# A nanobody against a phage-related protein from Mycobacteriaceae

The binder covered a largely helical surface near the N terminus of the target, a phage-related protein from Mycobacteriaceae. Aromatic and aliphatic side chains lay there among basic residues and glutamines, bordered by a strand and by loops.

Target sequence: MKQIAWAGRALEDLKGFPREIVQRAGYQLFLLQTGELPKGAKPMPRIGSGCLELVVNGNGTWFRLLVAPNVDADTIWVLHCFQKKTNQTAAGDIQLAQQRLRQIP

Starting nanobody (VHH): DVQLVESGGGLVQPGGSLRLSCAASGRTFSSYDMGWFRQAPGKEREFIGAITSIGGRTYYAVSEKGRFTISRDNSKNTLYLQMNSLRPEDTAVYYCAALEGFIADQPEEYVLYWGQGTLVTVSS

Modelled complex:
């Protein structure tokens, strides 16, 4: 089963979300750890090969986790966690995830 | 804000069975992932397993697989641990825990609330 690692401030950012979002994100990460693909996960090749966007909804608000599940055989990296507010935040969010992916040893 | 009280511990013979209960006080028991941990004398607390609130998925530490069963009853705000084929090395204080979320490789990092613990002694 794969382990979870957190790039930059990804963990701190996630823990700042409403508790139901933290819980639902944890469940999707648990599915990834068991080798299952969470429902609604989207490939994000612009970040890197095999990268995914996980979608977490709570009370009509939408949150995203950008993950690199295949950096190595044993680790899922959570690169960036954010609330989607406008379409313009998507480009900056992708750039941050790309930066954090490059910083993984 | 959530109080957890374990019960059902006691003295049991090797090969015996025991069911632990964890009564939760609090409005949102059904929204927590829940876990069981134990601590044997002189050892670090170890993870036994968890049950997620979403989907009711169970996960067990490899060492405990097959003998222990975790379940929950949200209508009674109660978490259960069924332990079978008990051995002397199962002697420990058993704790239930409410989890912020469940991440299988570091479950203790996500504990929000710990129970008081209940002692299980497996001895002939």
């Amino acid at each position: 089963m794969k382990q979870i690692a957190w790039a930059g401030r990804a963990l701190e950012d996630l823990k700042g979300f409403p508790r139901e979002i933290v819980q639902r994100a944890g469940y999707q990460l648990f599915l990834l750890q068991t080798g299952e693909l969470p429902k609604g996960a989207k490939p994000m090749p612009r970040i890197g090969s095999g990268c995914l966007e996980l979608v977490v909804n709570g009370n009509g608000t939408w949150f995203r986790l950008l993950v690199a599940p295949n950096v190595d055989a044993d680790t899922i990296w959570v690169l960036h966690c954010f609330q989607k507010k406008t379409n313009q935040t998507a480009a900056g969010d992708i750039q941050l995830a790309q930066q954090r992916l490059r910083q993984i040893p | 804000d959530v109080q957890l009280v374990e019960s059902g511990g006691g003295l049991v013979q090797p090969g015996g069975s025991l069911r632990l209960s964890c009564a939760a006080s609090g409005r949102t028991f059904s929204s927590y992932d829940m876990g069981w941990f134990r601590q044997a004398p002189g050892k670090e607390r170890e993870f036994i397993g968890a049950i997620t609130s979403i989907g009711g998925r169970t996960y067990y530490a490899v060492s405990e697989k097959g003998r222990f069963t975790i379940s929950r009853d949200n209508s009674k705000n109660t978490l259960y641990l069924q332990m079978n084929s008990l051995r002397p090395e199962d002697t420990a204080v058993y704790y239930c825990a409410a989890l912020e979320g469940f991440i299988a490789d570091q479950p203790e990092e996500y504990v929000l609330y710990w129970g008081q613990g209940t002692l299980v002694t497996v001895s002939s």

All structures were generated by a model, and the effects on binding were predicted from them rather than measured.

## The contacts around target Phe30, Tyr27 and Gln23

The starting nanobody served as the first working design. Mutating its Phe102 to Trp, in CDR3, gave a far poorer predicted binder. Phe102 had packed against target Phe30, whereas the variant could not be placed reliably. The larger indole may not have fitted the space beside that ring.

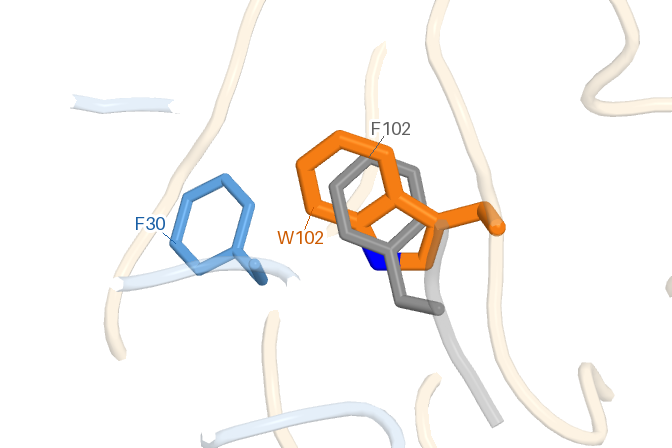
Phe102 to Trp, laid onto the earlier design's pose, with the old side chain gray, the new one orange and target Phe30 blue. Only one of the repeated predictions is pictured each time, with dashes for its possible hydrogen bonds; the text goes by what most predictions agree on, which may be fewer bonds.

Thr52 to Met, in CDR2, was computed to be strongly unfavorable. The threonine had rested against target Tyr27, and no dependable binding geometry emerged with methionine. A long, flexible chain was perhaps a poor substitute for a compact, branched one.

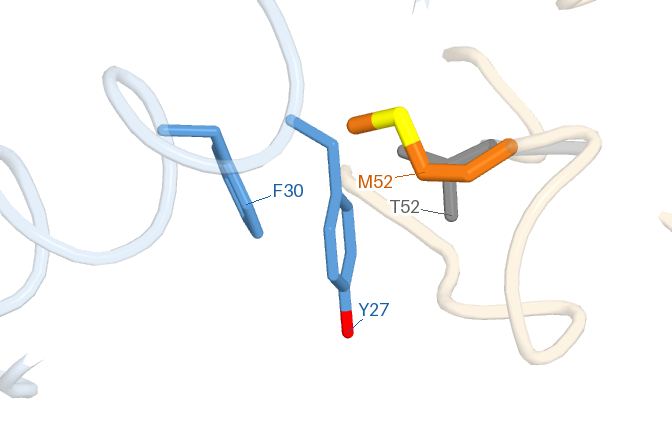
Thr52 to Met, shown with target Tyr27 and Phe30.

In CDR1, Asp33 to Pro was predicted to diminish binding greatly. Asp33 had only grazed target Gln23, so its contact hardly explained the result. The variant's pose was uncertain, but proline restricts the backbone and removes an amide hydrogen, which could have disturbed the loop.

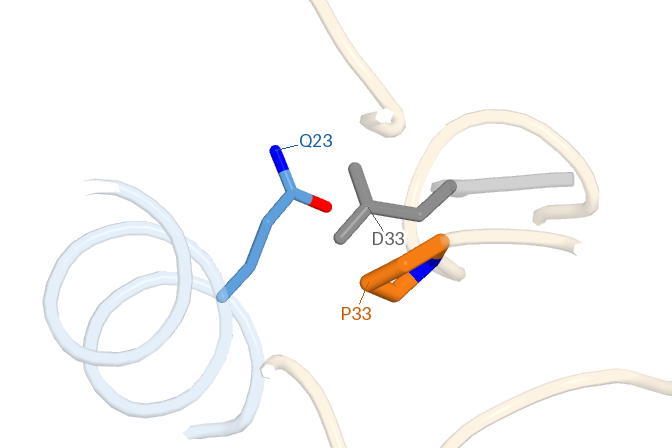
Asp33 to Pro, beside target Gln23.

## CDR3 and CDR2 along the strand and helix

Ile103 to Leu, in CDR3, was predicted to be damaging. Isoleucine had packed against Ile4 on the target's strand, while the leucine variant had no well-defined placement. Since the two are equally large and similarly hydrophobic, the position of the branch probably mattered.

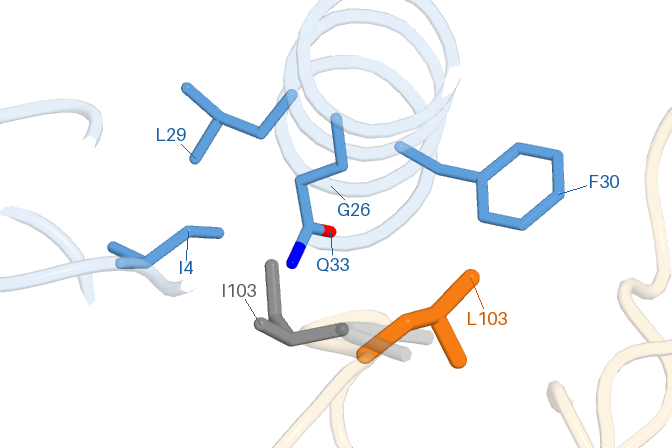
Ile103 to Leu, among target Ile4, Gly26, Leu29, Phe30 and Gln33.

Changing Ile54 to Asn in CDR2 produced a much poorer predicted binder. Ile54 had lain against target Arg24 and Tyr27, and the new complex was too uncertain to interpret. A polar amide would plausibly be a poor partner for the arginine's hydrocarbon stem and the tyrosine ring.

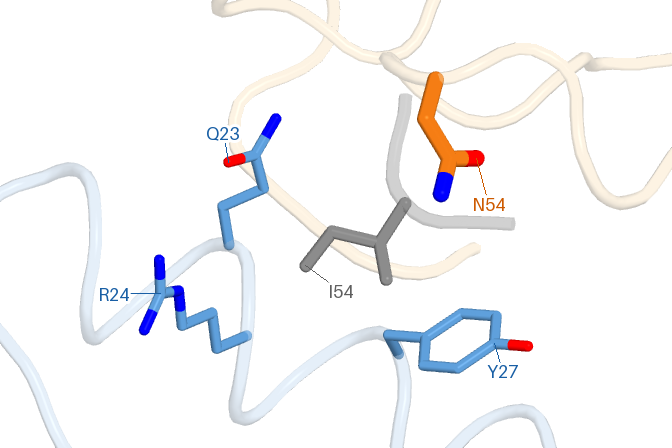
Ile54 to Asn, laid onto the earlier design's pose near target Gln23, Arg24 and Tyr27.

Phe102 to Leu was computed to be highly unfavorable. It removed the binder's aromatic partner for target Phe30, and no trustworthy pose remained. Hydrophobic character alone was apparently insufficient at this position.

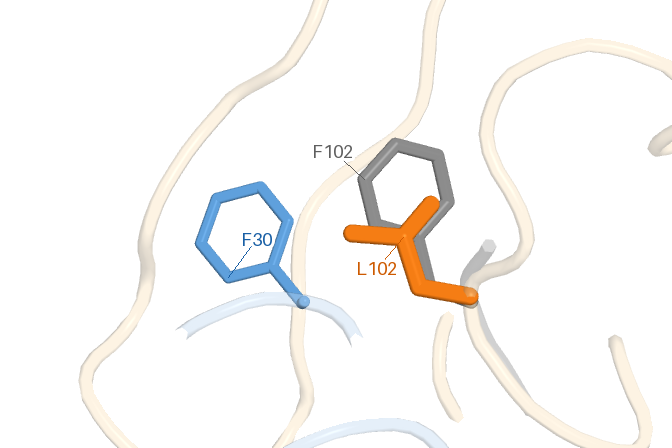
Phe102 to Leu, next to target Phe30.

Ile54 to Thr was predicted to diminish binding sharply, and its arrangement on the target was unresolved. Threonine kept isoleucine's branching but offered less nonpolar surface, which may have weakened the packing against target Arg24 and Tyr27.

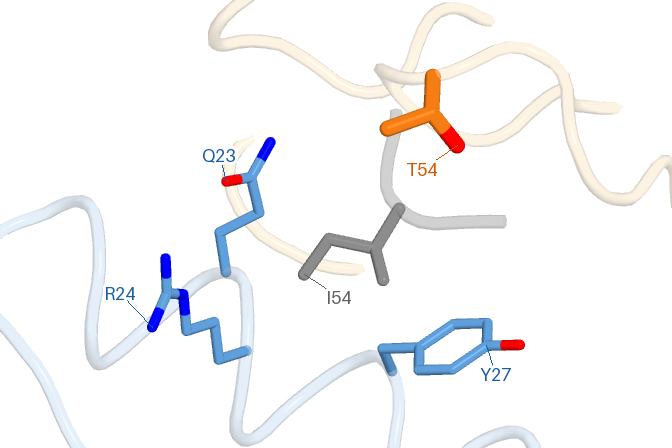
Ile54 to Thr, superimposed on the earlier design's pose with target Gln23, Arg24 and Tyr27.

The Ile54 to Val variant was a poorer predicted binder. It also lacked a reliable pose, although valine added no polarity. This suggested that isoleucine's extra carbon helped it reach target Arg24 and Tyr27. The starting sequence remained the working design.

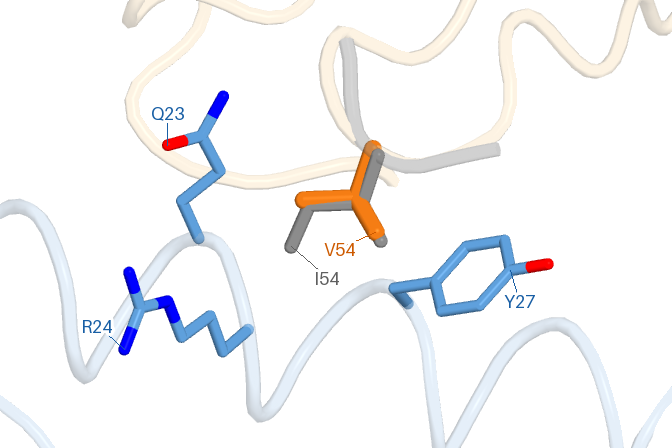
Ile54 to Val, shown with target Gln23, Arg24 and Tyr27.

## CDR3 beside target Trp6 and Lys15

Tyr110 to Phe was predicted to boost binding greatly. The tyrosine had hydrogen-bonded to target Trp6 and packed against Lys15. Phenylalanine packed against both, and also against target Leu11 and Val22, so losing the hydroxyl seemed to let the ring settle into a mostly hydrophobic patch.

Elsewhere, binder Gln106 gained a hydrogen bond to target Trp6, while binder Asp33 and Glu100 gained packing against target Gln23 and Arg19, respectively. Binder Ser53 lost its hydrogen bond to Gln23. The variant became the working design, and Phe110 was carried forward.

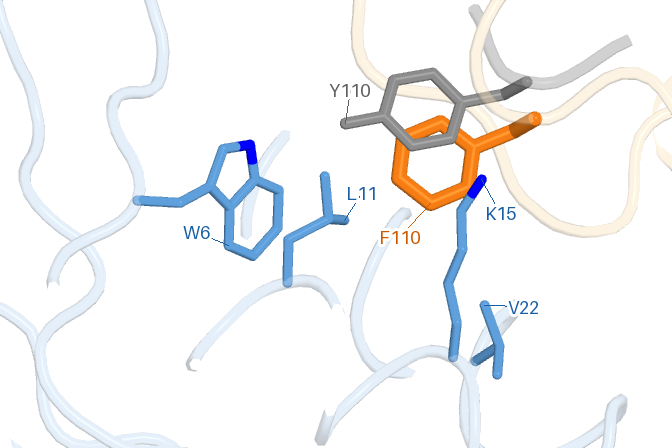
Tyr110 to Phe, with target Trp6, Leu11, Lys15 and Val22.

## CDR2 over target Gln23

With Phe110 present, Ile54 to Val was predicted to be severely damaging. Isoleucine now touched target Gln23 as well as Arg24 and Tyr27, and the valine variant again could not be positioned with confidence. The shorter side chain probably covered this stretch of helix less well.

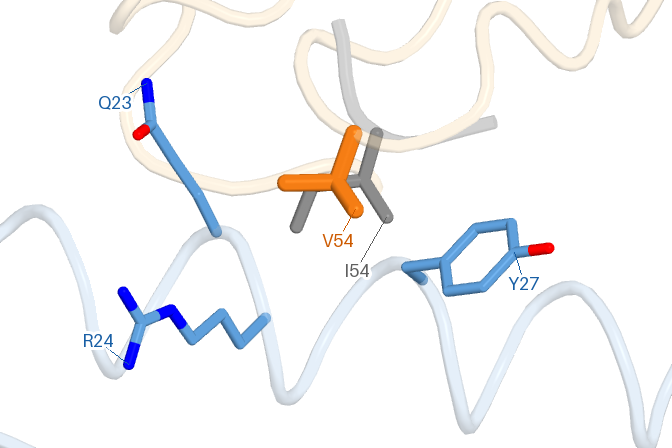
Ile54 to Val, near target Gln23, Arg24 and Tyr27.

Ser53 to Tyr was predicted to be tolerated, leaving binding about the same. Serine made only marginal contact with target Gln23 in the working design, whereas tyrosine packed against it. That added contact brought no evident benefit, and Ser53 was kept.

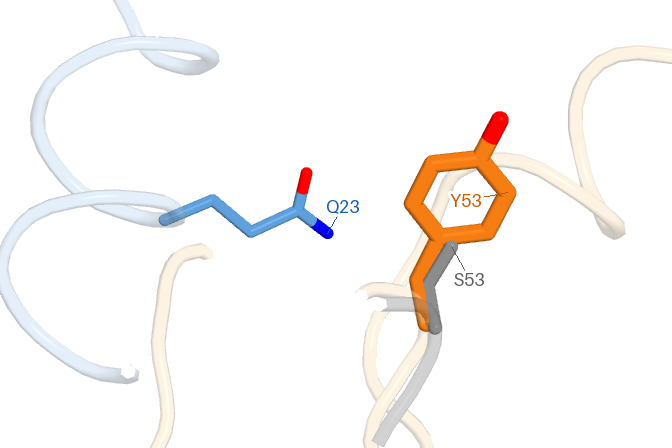
Ser53 to Tyr, alongside target Gln23.

## The aromatic residues facing target Phe30

Phe102 to Leu, now alongside Phe110, gave a poorer predicted binder. Leucine still packed against target Phe30, but other contacts shifted. Binder Ile103 gained target Gly26 and Leu29 and lost Trp6, while binder Ile54 and Glu100 lost their packing against target Gln23 and Arg19, respectively. A flat ring may have supported the surrounding interface better than a branched chain.

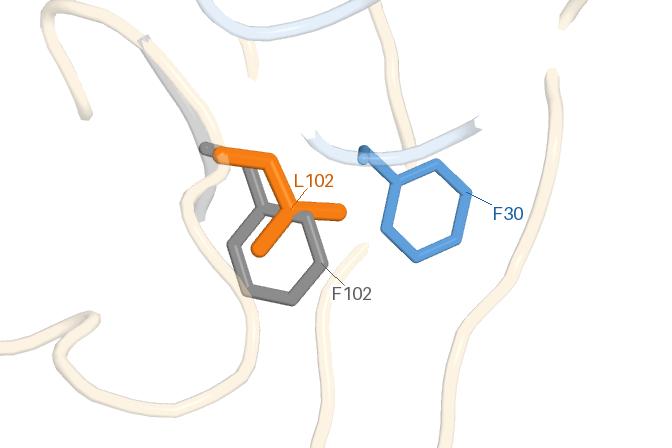
Phe102 to Leu, shown with target Phe30.

Phe102 to Asp was computed to be very unfavorable. No credible pose replaced the ring contact with target Phe30. Burying a short, charged side chain there would likely cost hydration and return little packing.

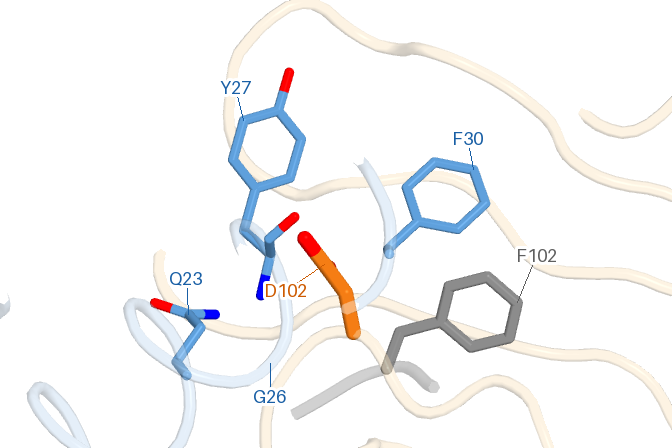
Phe102 to Asp, laid onto the earlier design's pose with target Gln23, Gly26, Tyr27 and Phe30.

Mutating Phe102 to Tyr was predicted to diminish binding steeply. The ring that had met target Phe30 was preserved, yet the binder's placement became uncertain. The added hydroxyl may have lacked room or a polar partner. Together with the other substitutions here, this pointed to a site closely matched to phenylalanine.

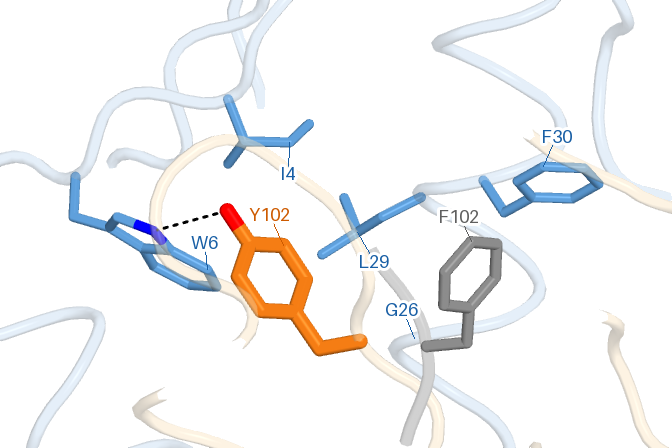
Phe102 to Tyr, among target Ile4, Trp6, Gly26, Leu29 and Phe30.

In CDR2, Tyr59 to Phe yielded a far poorer predicted binder. Both rings packed against target Met1 and Phe30, so the local contacts did not explain the drop. Farther away, binder Glu109 lost contact with target Leu11, and binder Phe110 with target Trp6, possibly reflecting a shift in how the nanobody sat.

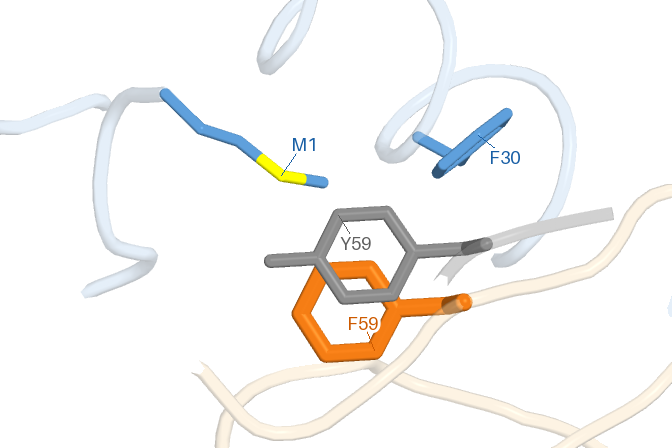
Tyr59 to Phe, beside target Met1 and Phe30.

## CDR3 over target Val22

Gly101 to Met was predicted to be advantageous. Glycine had scarcely reached target Val22 and Gln23, whereas methionine packed against target Trp6, Leu14, Val22 and Gly26. Its flexible, nonpolar chain appeared to fill space that glycine left empty.

Binder Glu100 exchanged its packing against target Arg19 and Val22 for Lys15. Binder Ile103 gained target Leu29, and binder Ala104 lost target Phe30. Met101 joined Phe110 in the working design.

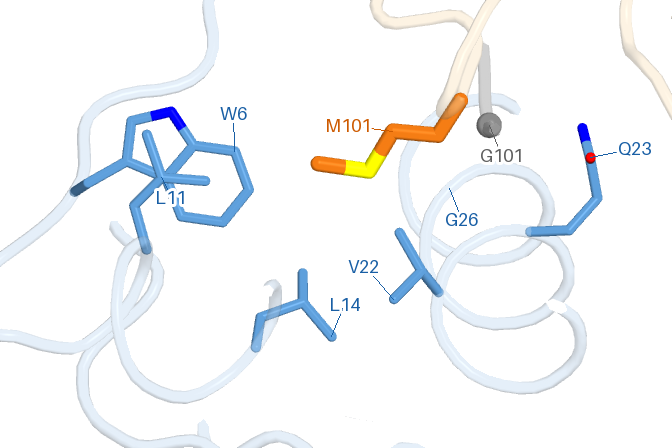
Gly101 to Met, with target Trp6, Leu11, Leu14, Val22, Gln23 and Gly26.

## The whole interface

The best design overall combined Tyr110 to Phe with Gly101 to Met and was a far better predicted binder than the starting nanobody.

Final sequence: DVQLVESGGGLVQPGGSLRLSCAASGRTFSSYDMGWFRQAPGKEREFIGAITSIGGRTYYAVSEKGRFTISRDNSKNTLYLQMNSLRPEDTAVYYCAALEMFIADQPEEFVLYWGQGTLVTVSS

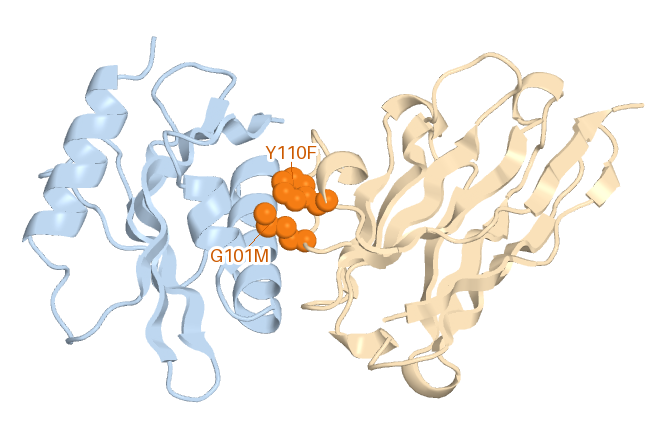
The final complex, with the target pale blue, the binder pale orange, and the mutated side chains Met101 and Phe110 as orange spheres.

In this confidently modelled complex, CDR3 supplied the hydrophobic center. The predictions favored methionine at binder position 101, reaching toward target Trp6 and Leu14, and phenylalanine at 102 against target Phe30. They also favored isoleucine at 103 against target Ile4, Trp6 and Leu29, and a ring without a hydroxyl at 110 beside target Leu11 and Lys15. In CDR2, they preferred compact Thr52 and nonpolar Ile54 on target Tyr27, and Tyr59 with its hydroxyl intact. Position 53 accepted either serine or tyrosine.

Polar contacts surrounded this center. Binder Arg57 and Glu100 formed salt bridges with target Glu36 and Lys15, respectively. Hydrogen bonds linked binder Ser31 to target Arg19, Asp33 to target Gln23, Ala104 and Asp105 to target Gln33, and Asp105 and Gln106 to the backbone of target Ile4. Of these binder residues, only Asp33 was mutated, so the importance of the others remained untested.

The predictions argued against proline at 33, methionine at 52, shorter or more polar residues at 54, phenylalanine at 59, leucine at 103 and every replacement tried at 102. They favored preserving the fit around target Tyr27 and Phe30 while adding nonpolar contact around target Trp6, Leu11, Leu14 and Val22.